Researcher: How does a binder grip a helical surface where greasy side chains sit among charged ones? Our target is the DL-methionine transporter ATP-binding subunit from Ferrimicrobium.

Target sequence: MKVIVKLWYEGALIGEPVLAELVKRFGVMANINRANVEDDLGWIICTLEGDESSVVDATDWLRAIGVEVETMERGEGAL

Starting nanobody: QLQLVESGGGLVQAGGSLRLSCTASGSTEIMGWFRQGPGKEREFVASIIVSNGSTYYVDSVKGRFTISRDNAKNTLYLQMNSLKSEDTAVYYCAAIREGPRIPRFHWGKGTRVTVSS

The two are predicted to dock like this:
């Protein structure tokens, strides 16, 4: 399964290795396409790839730790 | 074999309140609530990080829903105030068990919340 997601996070999460934890804990590949980090808000557009159940669990985990996850359809995350 | 047992769902008029409960049979590192409305995909509602008590909410429920946990009872709560018809869903308790290297969500059977207008 391969999905493009936009991740929004703020506050203490900016300093956390969220993608590294996601890759390590769920066994998914994460490729950063674009990123922006400012004083108190960050976002990342990345491609997640792995088993369907692992990708779903990873995105649910991201939400459960305070990361807003937007699933992007083809062409929407091109910016 | 983590077991999650929800209760507290029901029928309520818009503007009303409900409180959901979920008891876990073992140690958890994250507990939360997800919901699935008619014809919709399951969506995240709220979570609590057991080790530090941090809470997170989807924007549509901020200011209306409060998640909390009683450590002694190993019980998760969701206080739902100012309910709207869009909150109608089956609410699932979810948790990640403490300890396993590869975390997986464990799910309750769900409790139905219906908000009538």
């Amino acid at each position: 399964m391969k999905v493009i997601v936009k991740l929004w996070y703020e506050g203490a999460l900016i300093g956390e290795p969220v993608l590294a934890e996601l890759v390590k804990r769920f066994g998914v590949m994460a490729n950063i396409n674009r990123a922006n980090v400012e004083d108190d808000l960050g976002w990342i557009i990345c491609t997640l790839e792995g088993d369907e159940s692992s990708v779903v669990d990873a995105t649910d985990w991201l939400r459960a730790i305070g990361v807003e996850v937007e699933t992007m359809e083809r062409g929407e995350g091109a910016l | 074999q983590l077991q999650l047992v929800e209760s507290g769902g029901g029928l309520v008029q818009a503007g009303g309140s409900l409180r959901l409960s979920c008891t876990a049979s073992g140690s958890t590192e994250i507990m939360g609530w997800f919901r699935q409305g008619p014809g919709k995909e399951r969506e995240f509602v709220a979570s609590i990080i057991v080790s530090n008590g941090s809470t997170y909410y989807v924007d549509s429920v901020k200011g209306r829903f409060t998640i909390s946990r009683d450590n002694a009872k190993n019980t998760l709560y969701l206080q739902m105030n100012s309910l709207k018809s869009e909150d109608t869903a089956v609410y699932y308790c979810a948790a990640i068990r403490e300890g396993p290297r590869i975390p997986r969500f464990h799910w309750g059977k769900g409790t139905r919340v219906t908000v009538s207008s």

Modeller: It has to cover nonpolar surface without stranding polar groups. Initially, binder F105 and I96 lie against target W61, binder S47 meets target A64, and binder E29 pairs with target R25. Numbering is sequential along each chain, not an antibody scheme. All structures and outcomes here are computed, and none is a laboratory measurement.

Researcher: Any binding penalty from S47W+F105K?

Modeller: Yes, a large predicted penalty. Binder S47 hydrogen-bonds to the backbone of target A64, and F105, in the binder's CDR3 loop, rests on target D60 and W61. The variant has no reliable placement. Crowding at 47 or losing the ring at 105 could be responsible; this step cannot separate them.

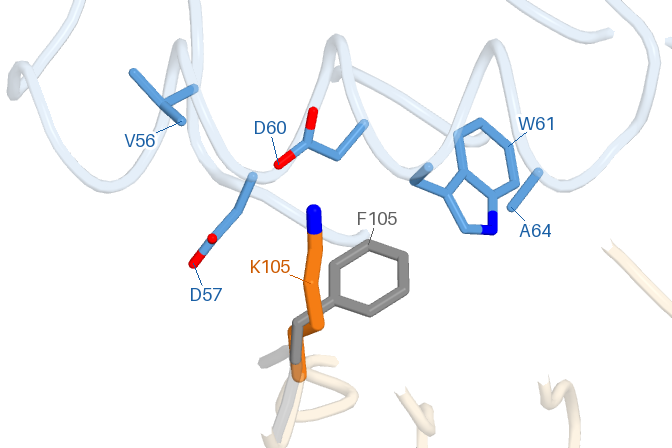
F105K laid onto the earlier pose near target D57, D60, W61 and A64, with the old side chain gray, the new orange and target residues blue. Only one of the repeated predictions is pictured each time, with dashes for its possible hydrogen bonds; some don't hold up in repeat predictions, and the text doesn't count them.

Researcher: My colleague thinks F105W binds more poorly than the start. Is that true?

Modeller: No, it is predicted to bind more strongly and becomes the running best. Tryptophan keeps the contacts with target D60 and W61, reaches D57 and A64, and hydrogen-bonds to the D57 backbone. Its broader ring and NH donor probably suit this partly polar helix face.

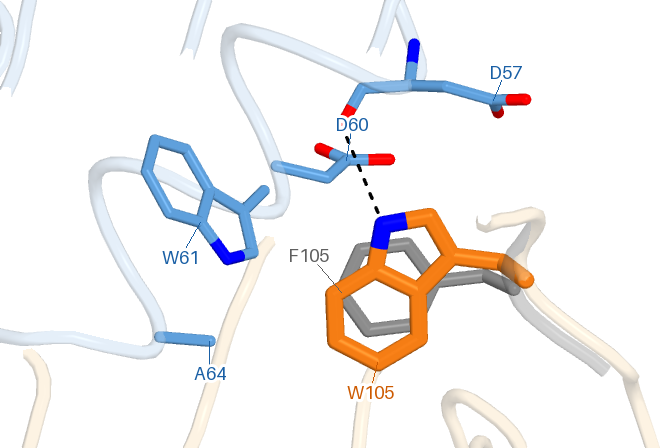
F105W beside target D57, D60, W61 and A64.

Researcher: With Y56H+I96L added, would the binder hold on more firmly?

Modeller: Yes, more firmly in the prediction, and both edits carry forward. Binder H56, just past CDR2, keeps tyrosine's packing on target I65 and G66 and adds a hydrogen bond to the I65 backbone. Binder 96, in CDR3, still meets target W61. Elsewhere, binder E98 and R104 gain salt bridges to target R25 and D57, while binder I30 gains packing and I49 loses it. Neither edit can take sole credit.

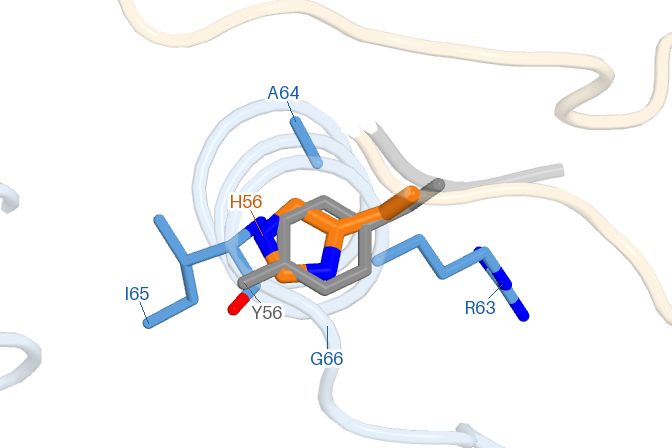
Y56H beside target R63, A64, I65 and G66.

Researcher: Does W105Y cost any binding?

Modeller: Yes, a penalty is predicted, so W105 stays. Tyrosine still covers target D57, D60 and W61 but misses A64. Its own backbone bonds to D57, but the bond to the target's backbone is gone. Those losses apparently outweigh new contacts with target F26 and S54 elsewhere.

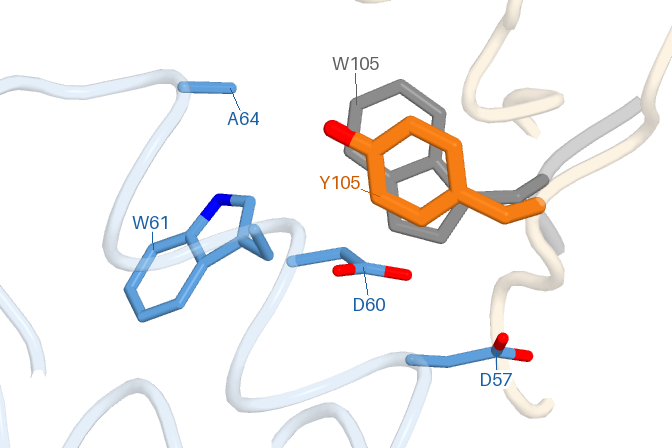
W105Y beside target D57, D60, W61 and A64.

Researcher: My colleague expects P103N to bind more poorly than the running best. Your opinion?

Modeller: Predicted binding is stronger, and N103 is kept. This CDR3 residue still lies against target R25 and F26 and now forms a backbone-to-backbone hydrogen bond with R25. Removing proline frees a backbone NH and relaxes the loop, either of which might permit that bond. Binder L96 also reaches target F26, although binder I30 loses its packing and E98 its salt bridge.

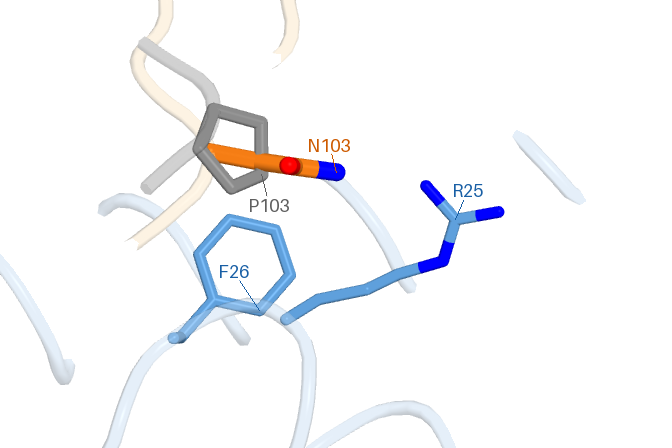
P103N beside target R25 and F26.

Researcher: Would L96I give a firmer hold?

Modeller: No, the modelled hold is about as firm as before, so L96 remains. Isoleucine, branching nearer the backbone, keeps target F26 but loses W61, and binder I102 slips off F26. New hydrogen bonds from binder N103 and W105 may compensate.

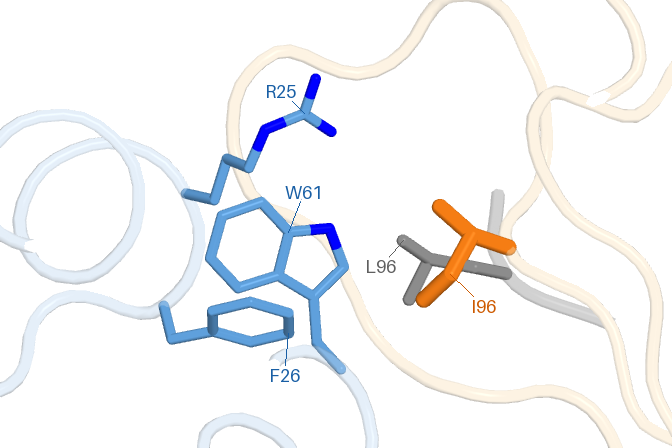
L96I near target R25, F26 and W61.

Researcher: Any penalty from H56Y+L96I?

Modeller: Yes, a large one is predicted, and the pair is dropped. Tyrosine keeps the packing on target I65 and G66 without the hydrogen bond. Binder I96 leaves target F26 and W61 and only grazes R25, while binder I102 also loses F26. The binder may be loosening in two places at once.

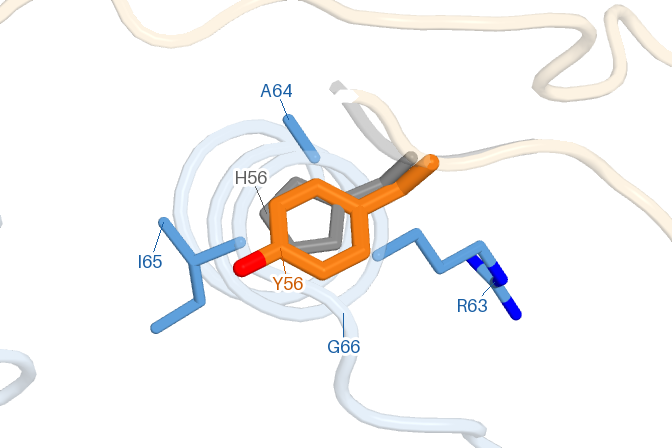
H56Y beside target R63, A64, I65 and G66.

Researcher: Does L96I+R104Y weaken binding, as my colleague suspects?

Modeller: No, computed binding is comparable, and neither edit is kept. Isoleucine again holds target F26 without W61. Binder R104 by now only brushes target D57, and tyrosine merely skims D57 and F26, so little seems to be at stake there.

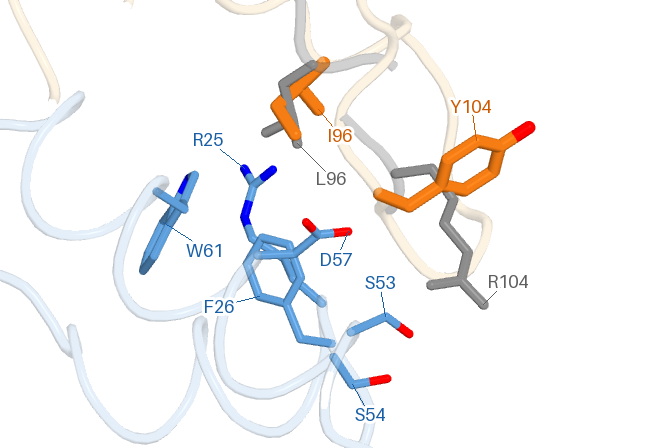
L96I+R104Y near target R25, F26, D57 and W61.

Researcher: Would the binder grip more firmly with I102R?

Modeller: No, about as firmly by prediction, so I102 stays. This CDR3 isoleucine lies on target R25 and F26. Arginine gains a salt bridge to target E21 and a backbone hydrogen bond to R25, but leaves F26 and brings its positive charge near R25. Binder L96 loses F26 too, and N103 its backbone bond. The gains and losses plausibly cancel.

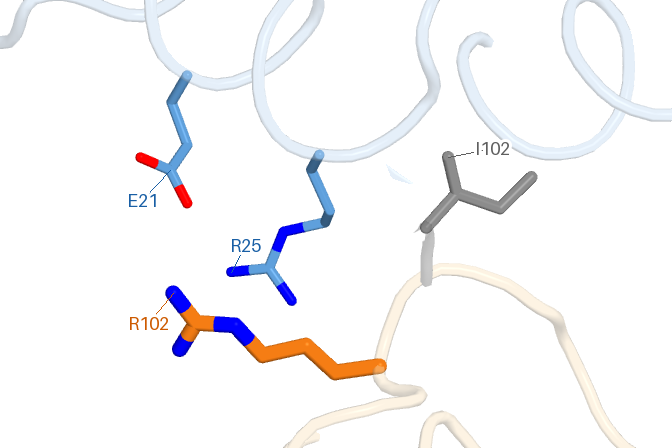
I102R near target E21 and R25, with the old binder laid onto the new pose.

Researcher: Is there a price for I49T?

Modeller: None predicted, and no bonus either, so I49 remains. This CDR2 residue has only glancing contact with target A64 and I65, and threonine makes no lasting contact. There is probably little to lose.

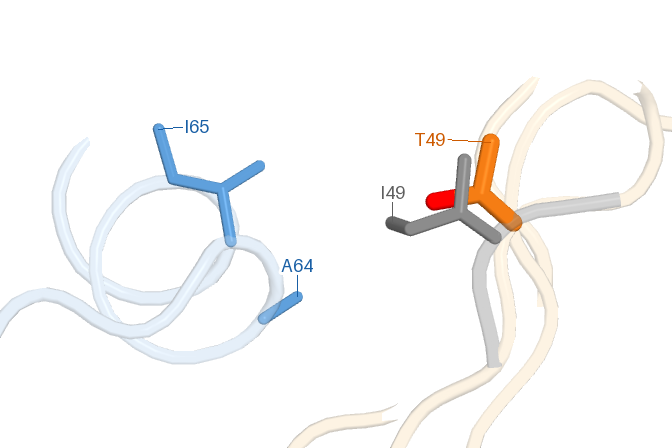
I49T near target A64 and I65.

Researcher: My colleague thinks H56Y alone binds more poorly. Do you agree?

Modeller: No, predicted binding is comparable, and H56 stays. The hydrogen bond to target I65 disappears, but packing on I65 and G66 persists. So H56Y and L96I are each tolerated alone yet costly together, which suggests the interface can absorb one loss but not both.

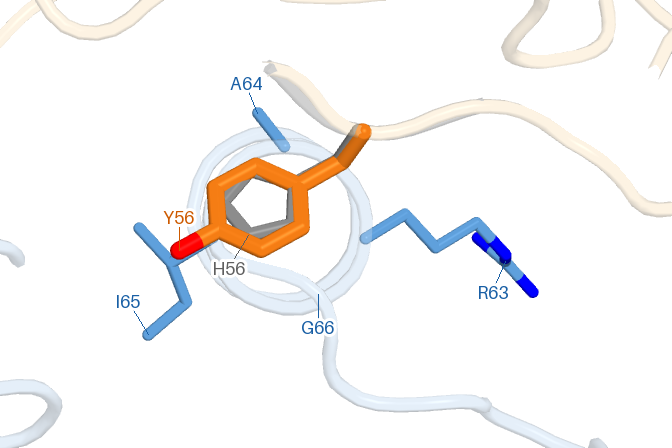
H56Y beside target R63, A64, I65 and G66.

Researcher: Would E29R tighten the hold?

Modeller: No, the expected hold is far weaker, and E29 is retained. This CDR1 glutamate forms a salt bridge with target R25. Arginine would put two positive charges together, a likely reason the variant finds no dependable binding position.

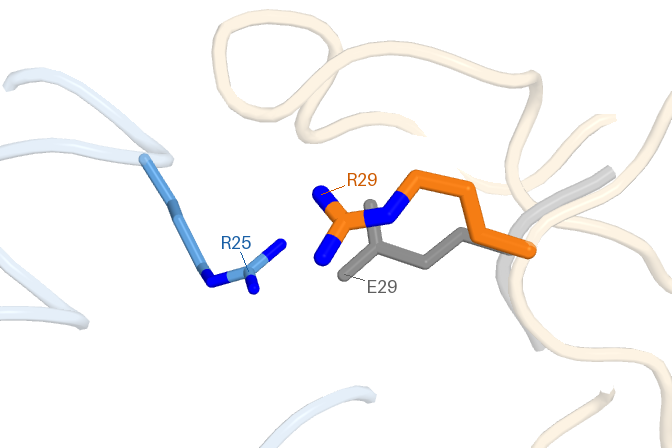
E29R laid onto the earlier pose beside target R25.

Researcher: Any binding cost to S47W+W105Y?

Modeller: Yes, a large predicted cost, and both are discarded. The variant cannot be placed with confidence. Binder S47 and W105 both touch target A64, and each bonds to the target's backbone. Tyrosine's earlier penalty is milder, hinting that bulk at 47 adds harm, though that comparison involves a different running best.

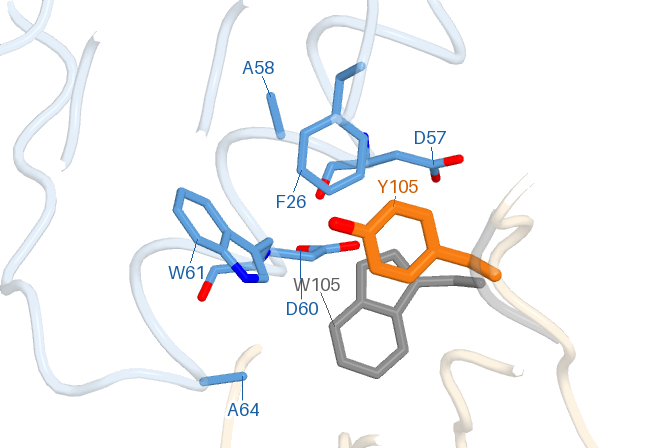
W105Y laid onto the earlier pose near target D57, D60, W61 and A64.

Researcher: With N103 now present, my colleague expects W105Y alone to bind more poorly. Is that so?

Modeller: Yes, the prediction agrees, and W105 stays. Tyrosine again gives up target A64 and the bond to the D57 backbone, which a new bond from binder R104 to target S54 apparently cannot offset. The penalty is smaller than with S47W included, so tryptophan at 47 does harm in that pairing.

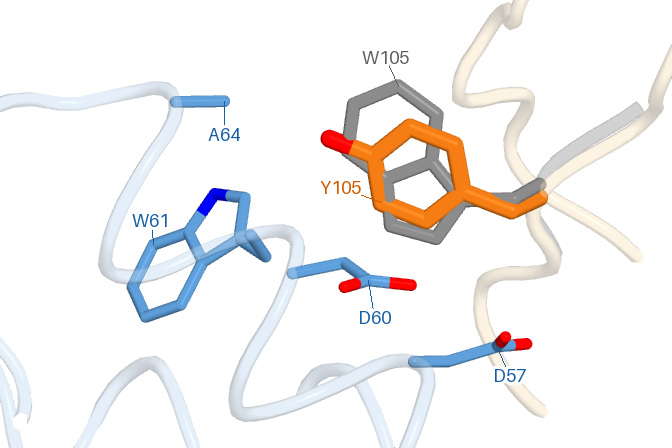
W105Y beside target D57, D60, W61 and A64.

Researcher: Would I49L+W105S hold the target more firmly?

Modeller: No, far less firmly as modelled, with no trustworthy placement, so neither is kept. Serine is too small to replace tryptophan across target D57, D60, W61 and A64. That is the likelier cause, since binder I49 is peripheral, but neither edit is isolated.

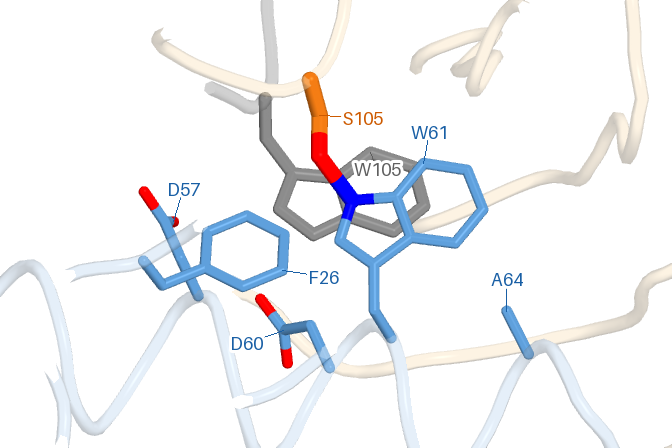
W105S near target D57, D60, W61 and A64.

Researcher: Any penalty from R101Y?

Modeller: None is predicted, nor any bonus, so R101 remains. This CDR3 arginine scarcely reaches target K24, and tyrosine only grazes K24 and R25. The position seems to lie at the rim.

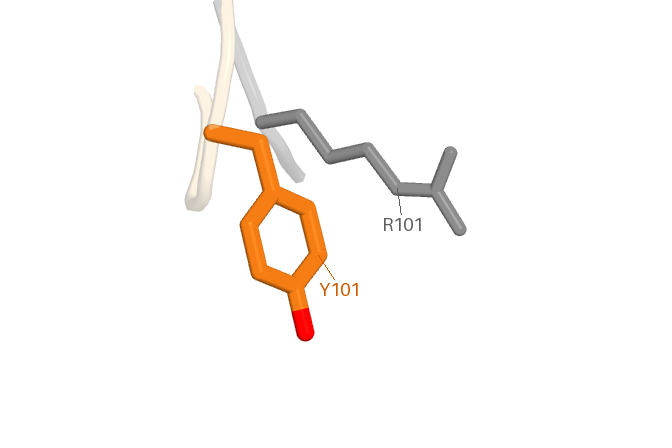
Close-up of R101Y, with no target residue near enough to be drawn.

Researcher: Which design is best overall?

Modeller: The one carrying Y56H+I96L+P103N+F105W. It is predicted to bind far better than the start, with a confidently modelled interface.

Final sequence: QLQLVESGGGLVQAGGSLRLSCTASGSTEIMGWFRQGPGKEREFVASIIVSNGSTHYVDSVKGRFTISRDNAKNTLYLQMNSLKSEDTAVYYCAALREGPRINRWHWGKGTRVTVSS

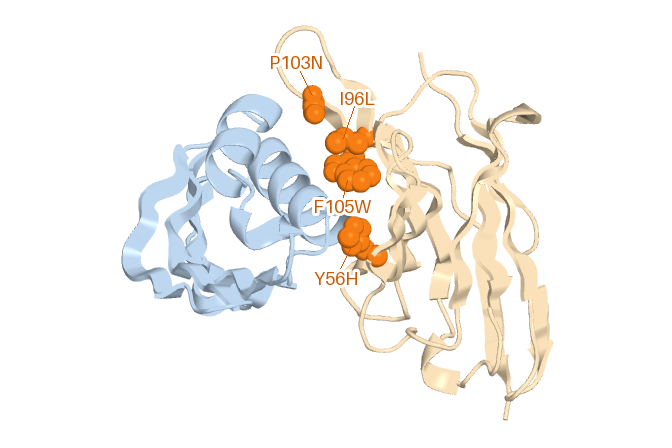
The whole final complex, target pale blue and binder pale orange, with side chains that differ from the start as orange spheres.

Researcher: So what does this target want from a binder?

Modeller: The predictions favor packing combined with hydrogen bonds to the target's backbone. At binder 105, tryptophan does both and outperforms phenylalanine and tyrosine. Around target R25 and F26, they favor an acidic binder residue at 29 and asparagine over proline at 103. Binder H56 and L96 are best kept together, supplying a hydrogen-bonding ring and nonpolar packing. The binder's small S47 fits against target A64, while its framework F34 and F44 cover target D60, R63 and A64, though no step tests those two rings.

The predictions argue against a positive charge at 29, reverting 56 and 96 together and, on evidence from paired edits, bulk at 47 or a nonaromatic residue at 105. Binder 49, 101, 102 and 104 look more tolerant, but none of their edits brings a predicted gain.